# Nanobody substitutions against a Caulobacter RelE/ParE family toxin

The target is a type II toxin-antitoxin system RelE/ParE family toxin from Caulobacter.

Target sequence: MPPAAVAPQARRELLAASTWISGDSPRAALRLMETFLAAADALGRNPHLGQEQPDIVRPPYRLLRLRGFPYVLAYDPSRNPPVIARVLHGARDLAEALKSL

Starting nanobody, numbered sequentially along the chain: QVQLQESGGGLVQPGGSLRLSCAASGSSSSIAFAGWYRQAPGKQREPVAISTTVGNTNYAEPVKGRFTISRDNAQNKVYLQMNSLKPEDTAVYYCWLLRENSERFSWGQGTQVTVSS

A model of the two together, with the target as the first chain:
């Protein structure tokens, strides 16, 4: 199963997160990337791994928290492969940030 | 699925060096992320190094100071220079990348590195 694809906005957000973390902890930036790649793999194998949260994001999008990091993935499981649309810090107002999806 | 070809692996004595190369075909667009991971038999894969378009490089602790990731966008290649090799570096090494104009990861089939006396 191919891993989930990464939409342009999500790619930019991932780069921003990696760059920010690398300034404080290069080791943590490496772990962020490995965690992200593992999540993309897992979503390719199980598109429904994340949670539906219709109060935060409209269907069919689901949310998946990156383990060990305060980032949340918003992704579309109905695409083949699934598509990671956003990579957002969980402290943000996610409902507001995800309105445009 | 496979869009990358790794090369440069082989058998080397402890303390030796190898340079892995990862050649991509297709687009000339910039590489947003590039990295190497490795997997020894019976073990989980582990990250080795990443490089980003903004110039950040990050390394796993066991290889820091010994390995260097680099890239050549004109030749569409990613490299891993591995110095002071140890038996525990023995693994299949895989490259991966994500280009700025692509939504799909590119990954290779792997190249074997064996460090043995």

All structures and binding effects here are predictions, and nothing has been measured.

## E100->W

In the starting design, our first baseline, E100 of CDR3 hydrogen-bonds to target R11 through its backbone. With tryptophan there, computed binding goes up.

W100 lies against target R11, R12 and L15, probably because its broad ring can cover both leucine and the aliphatic stems of arginines. Binder S102 gains a backbone hydrogen bond to target R11, while binder E103 trades packing on target V6, A7 and P8 for a salt bridge to R79. This mutant becomes the baseline.

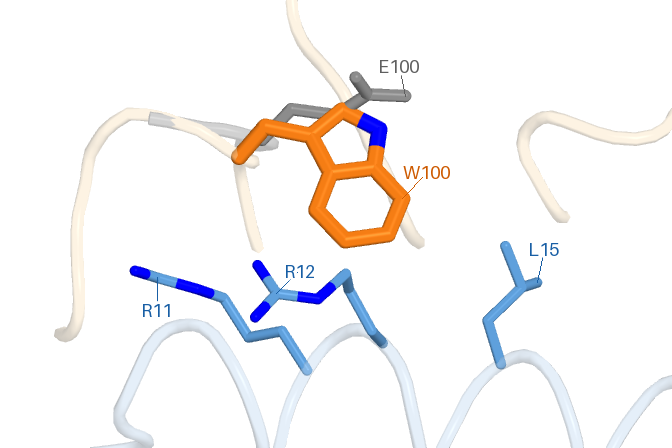
E100->W with target R11, R12 and L15, showing the old side chain in gray, the new one in orange and the target in blue. Throughout, dashed lines are the polar contacts of just the one model drawn; a bond that most other predictions lack is treated as absent in the text.

## W100->S and S102->V

W100 covers target R11, R12 and L15, and S102 bonds to R11 through its backbone. Changing both sends computed binding sharply down.

No reliable pose emerges. Losing the ring could be responsible, as could a branched valine in the loop, and the pair cannot separate the two.

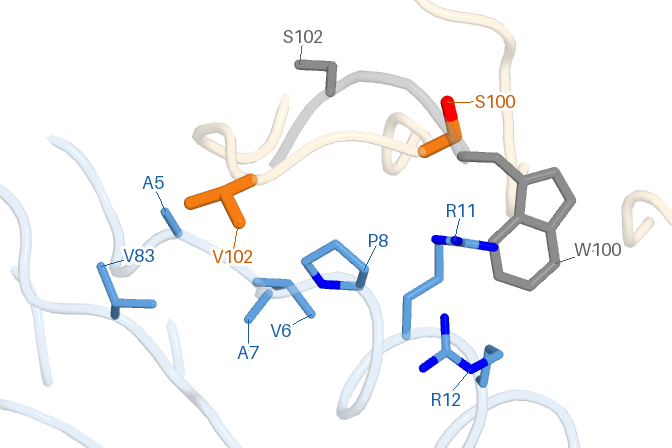
W100->S and S102->V with target A5, V6, A7, P8, R11, R12 and V83.

## F33->S and N56->Y

F33 in CDR1 rests on target L14, L15 and M33, whereas N56 in CDR2 only grazes target T19 and S22. The double mutant is far inferior by the score.

Its placement on the target is uncertain. Serine would leave a hydrophobic patch poorly covered, though the bulky tyrosine may contribute too.

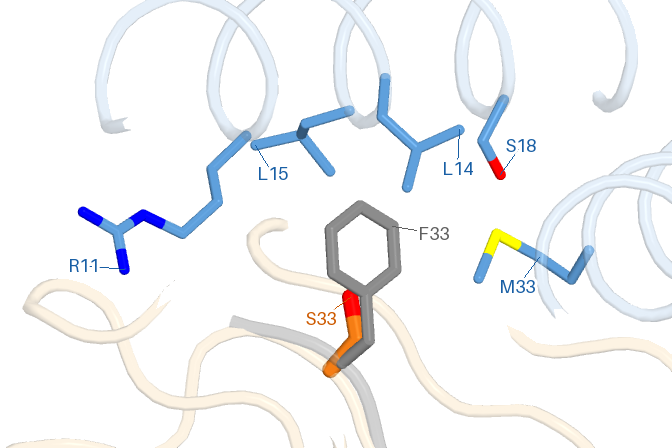
F33->S, laid onto the baseline pose, with target R11, L14, L15, S18 and M33.

## F33->V

Here F33 alone changes, putting a smaller hydrophobic residue opposite target L14, L15 and M33. Computed binding goes down steeply.

Again the model finds no convincing arrangement. Hydrophobicity alone seems insufficient: the site probably needs the reach and area of the phenyl ring.

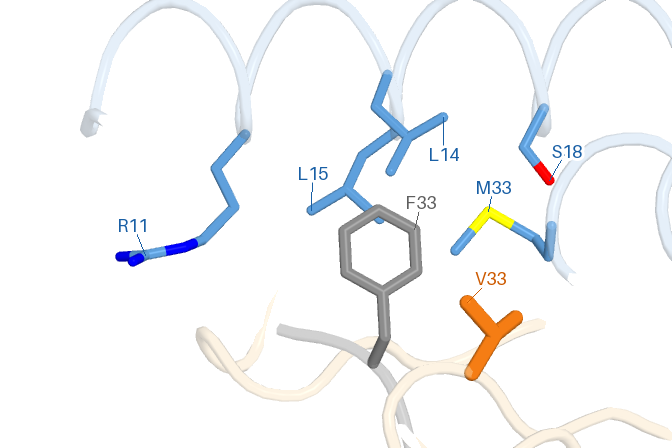
F33->V with target R11, L14, L15, S18 and M33.

## R99->K

R99 in CDR3 makes only glancing contact with target R11. Lysine keeps the positive charge, and the mutant is inferior by the score.

K99 forms a backbone hydrogen bond to target R11, while framework R45 loses its salt bridge to target D41. That loss may matter, but its connection to the substitution is unclear.

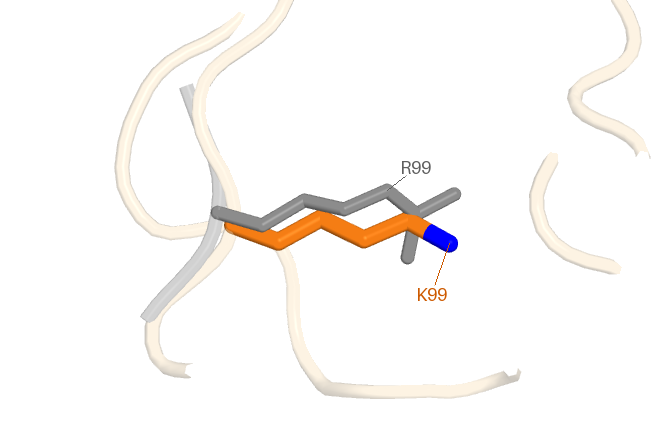
R99->K, with no target residue near enough to draw.

## S102->L

S102 meets target R11 through a backbone hydrogen bond. Leucine in its place brings computed binding a long way down.

The complex has no dependable pose. Since the original bond uses the main chain, my inference is that a small polar side chain lets the loop fit here. That would also be consistent with the earlier mutant containing S102->V.

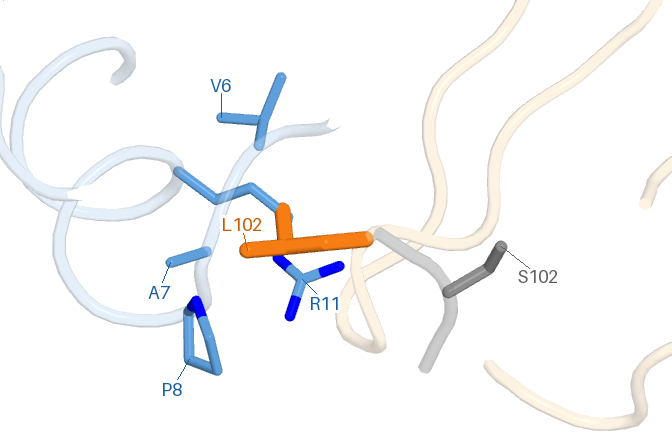
S102->L, laid onto the baseline pose, with target V6, A7, P8 and R11.

## R99->W

This substitution replaces the arginine that brushes target R11 with a large aromatic residue. By the score, the result is far inferior.

W99 makes a backbone hydrogen bond to target R11, and the contacts do not explain the drop. The ring finds no target surface to cover and might instead disturb CDR3.

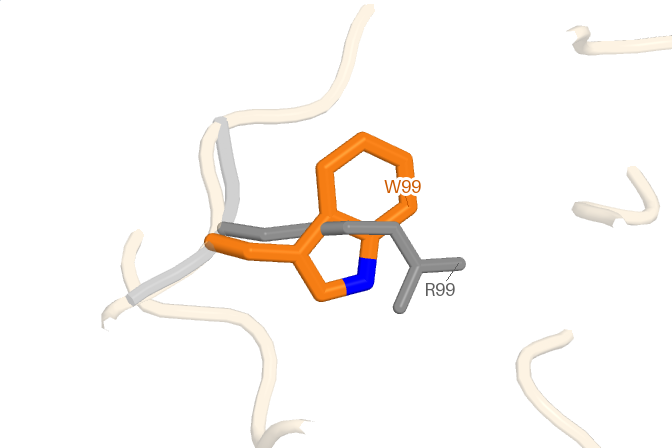
R99->W, with no target residue near enough to draw.

## R99->Q and W100->L

R99 has little contact beyond skimming target R11, while W100 spans target R11, R12 and L15. With glutamine and leucine, computed binding goes down heavily.

The pose is unresolved. Leucine may be too small to replace the indole, but position 99 has also proved sensitive, so either substitution could be responsible.

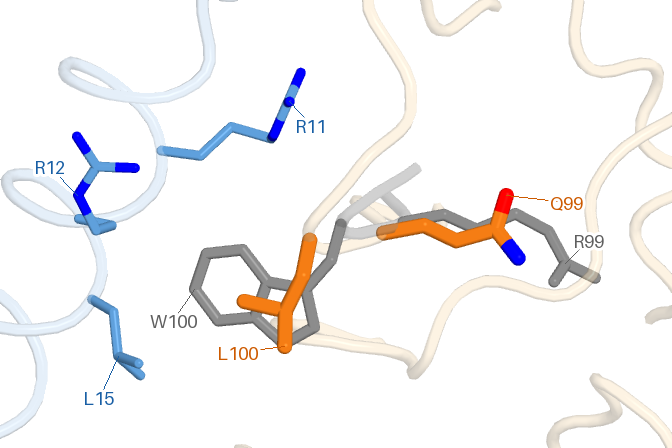
R99->Q and W100->L with target R11, R12 and L15.

## F105->Y

F105 in CDR3 sits against target V6, F36 and L37. Tyrosine adds just a hydroxyl, and the mutant scores as far inferior.

No trustworthy complex is predicted. The hydroxyl probably lengthens the side chain into a nonpolar space with little room and no good hydrogen-bond partner.

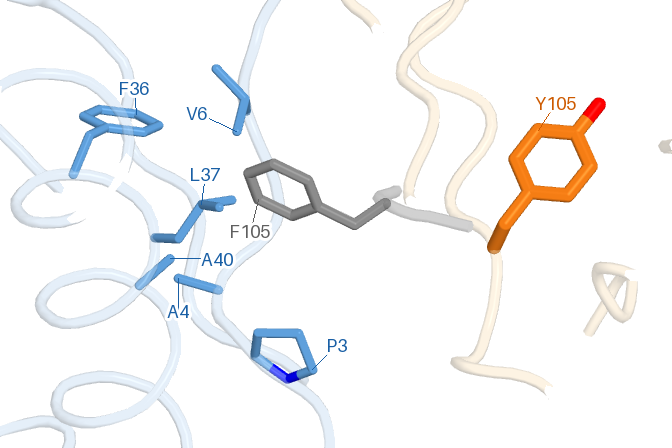
F105->Y, laid onto the baseline pose, with target P3, A4, V6, F36, L37 and A40.

## N56->T and F105->L

N56 lightly touches target T19 and S22, and F105 contacts target V6, F36 and L37. For this pair, computed binding goes down.

T56 just reaches target S22. L105 packs against target P3, V6 and L37 but misses F36, and binder R104 loses contact with target P81. Leucine may fit the site less well, though the threonine's share is unknown.

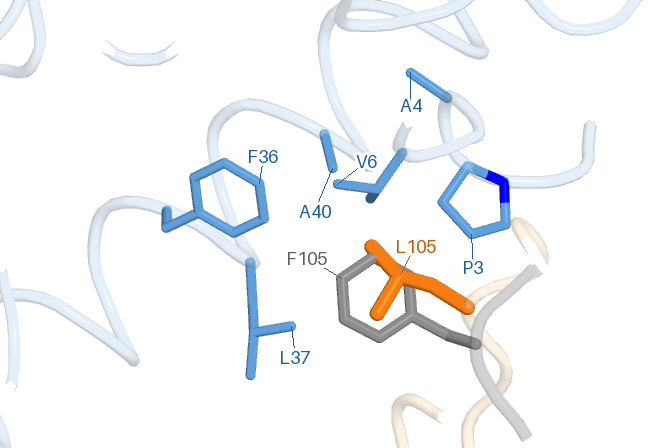
F105->L with target P3, A4, V6, F36, L37 and A40.

## N58->Y and N101->D

N58 in CDR2 hydrogen-bonds to target S22 and to the backbone of P26, against which it also packs. N101 in CDR3 has no consistent target contact. Together, the substitutions are superior by the score.

Y58 spreads across target S22, P26, A29 and L30 and hydrogen-bonds to the backbone of S18. D101 only skims target R11, and binder W96 loses contact with target M33. The added aromatic coverage is a plausible reason, but an acidic residue near arginine could help too. Both substitutions enter the baseline.

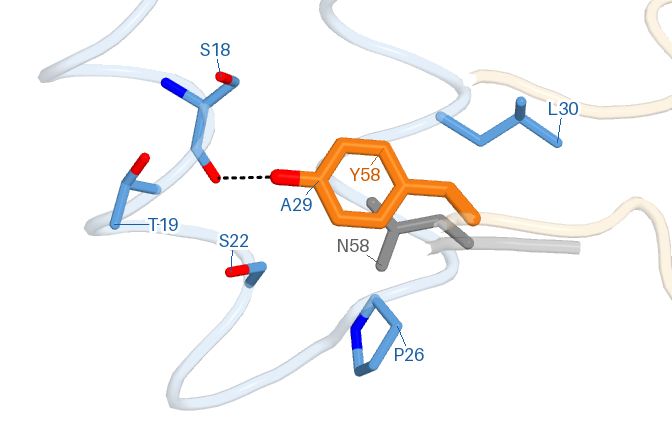
N58->Y with target S18, T19, S22, P26, A29 and L30.

## F105->I

In this baseline, F105 touches target P3, V6, F36 and L37. Isoleucine takes computed binding up.

I105 retains only target V6 and L37, and framework Y37 now also meets target L37. The salt bridge from binder R45 to target D41 disappears, as does the contact of binder R104 with target P81. A compact, beta-branched residue may let the surfaces settle together better. Shape seems to matter beyond size, although leucine was tested with another substitution on an earlier baseline. I105 is carried forward.

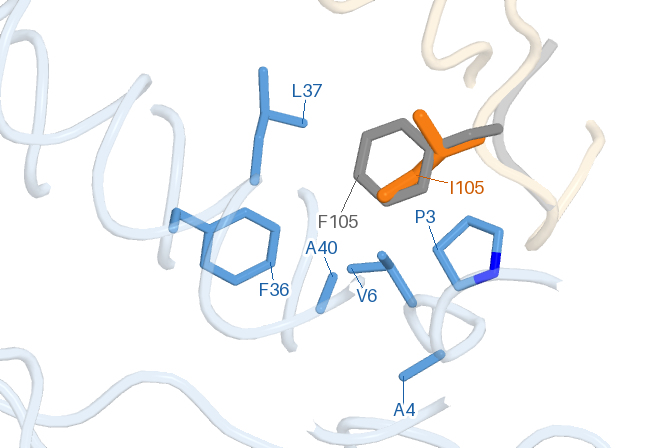
F105->I with target P3, A4, V6, F36, L37 and A40.

## F33->G and Y58->I

F33 covers target L14, L15 and M33. Y58 lies on target S22, P26, A29 and L30 and bonds to the S18 backbone. Replacing both rings gives a greatly inferior score.

G33 scarcely reaches target L15, while I58 keeps the packing partners but cannot make the hydrogen bond. Binder Y37 gains packing and a hydrogen bond to the backbone of target E34, and binder E61 loses target R27. The emptied site at 33 fits the earlier valine result, but I58 may add to the cost.

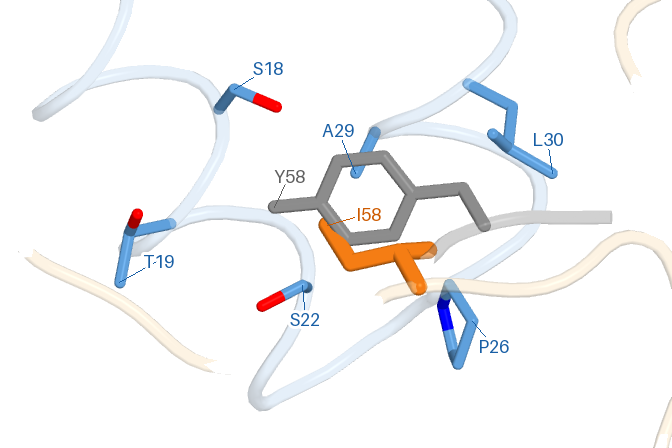
Y58->I with target S18, T19, S22, P26, A29 and L30.

## R99->K on the updated baseline

R99 now has a backbone hydrogen bond to target R11. With lysine this time, computed binding is essentially unchanged.

K99 preserves that main-chain bond. The R45 salt bridge to target D41, lost in the earlier lysine mutant, is already absent from this baseline, which might explain the difference. R99 stays.

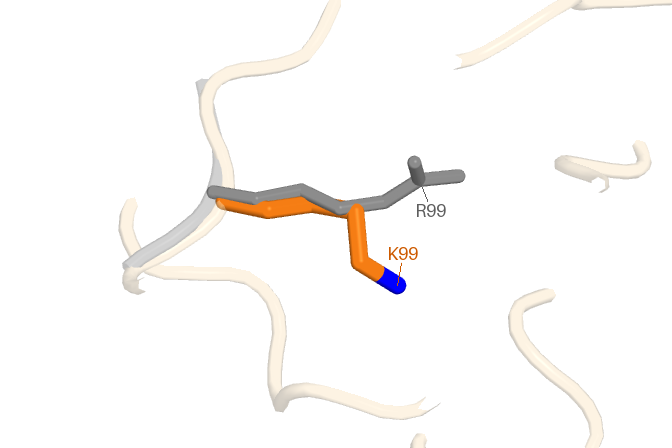
R99->K on the updated baseline, with no target residue near enough to draw.

## V54->I

V54 in CDR2 leans on target L15. The slightly larger isoleucine comes out about level by the score.

I54 keeps target L15 and adds T19, while framework W107 loses target L37. The extra carbon appears to fit without any net benefit, and the baseline keeps valine.

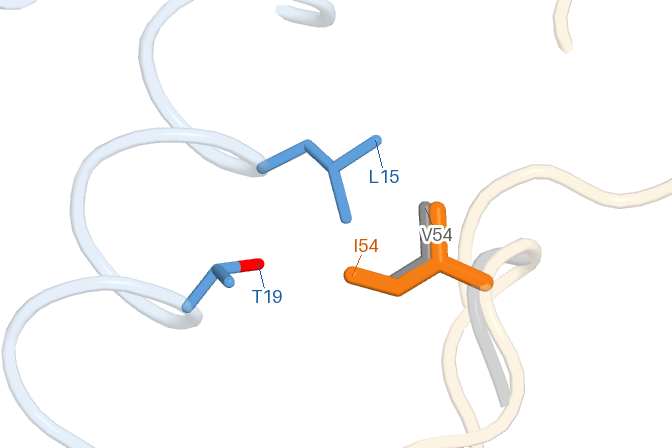
V54->I with target L15 and T19.

## W100->A

W100 packs against target R11, R12 and L15 and now also has a backbone hydrogen bond to R11. Trimming it to alanine drives computed binding far down.

A100 keeps the bond but loses the packing. Binder T53 loses target L15, Y58 its bond to target S18, and E61 its contact with target R27. Binder A32 picks up target R11, and E103 regains target V6 and A7, evidently without compensating. This single substitution supports the idea that the indole itself anchors the loop.

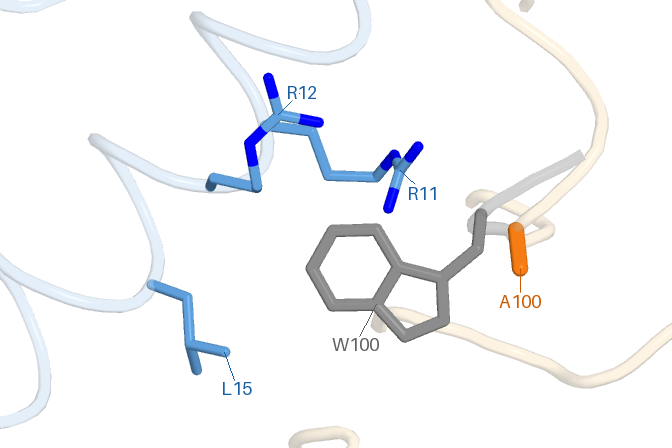
W100->A with target R11, R12 and L15.

## Y59->L

Y59 in CDR2 makes marginal contact with target L30. Computed binding holds roughly steady with leucine.

L59 is just as peripheral, which probably explains the tolerance. Binder Y58 adds packing on target S18 and R104 on target P81, while W107 loses target L37. The baseline retains Y59.

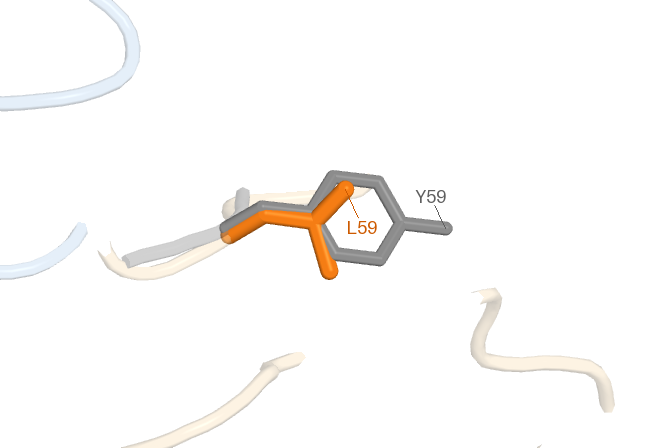
Y59->L, with no target residue near enough to draw.

## The overall best design

The best design carries N58->Y, E100->W, N101->D and F105->I. It is far superior to the start by the score, and its interface is predicted with confidence.

Final sequence: QVQLQESGGGLVQPGGSLRLSCAASGSSSSIAFAGWYRQAPGKQREPVAISTTVGNTYYAEPVKGRFTISRDNAQNKVYLQMNSLKPEDTAVYYCWLLRWDSERISWGQGTQVTVSS

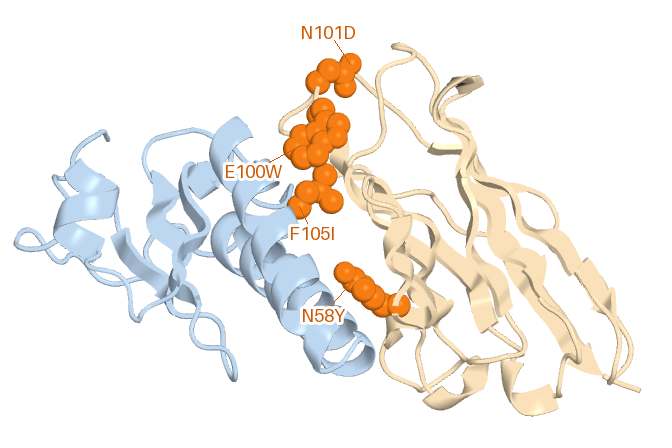
The final complex, with the target pale blue, the binder pale orange and side chains that differ from the start as orange spheres.

## What this target wants from a binder

The predictions favor well-fitted hydrophobic coverage of the target's helices. The clearest preferences are phenylalanine at binder position 33, over target L14, L15 and M33, and tryptophan at 100, over target R11, R12 and L15. At 105 they favor compact, nonpolar isoleucine against target V6 and L37. Tyrosine at 58, covering target S22, P26, A29 and L30 and bonding to S18, is favored together with D101.

Binder P47, I50, W96 and L98 supply further packing, and E103 pairs with the target V6 backbone and R79, though none of these was varied. The backbones of binder residues 99, 100 and 102 hold target R11, with a basic residue preferred at 99 and small, polar serine at 102. V54->I and Y59->L are tolerated without gain.

The predictions argue against shrinking the rings at 33 or 100, placing tyrosine at 105, or adding hydrophobic bulk at 99 or 102, where the target is engaged mainly through the loop's backbone.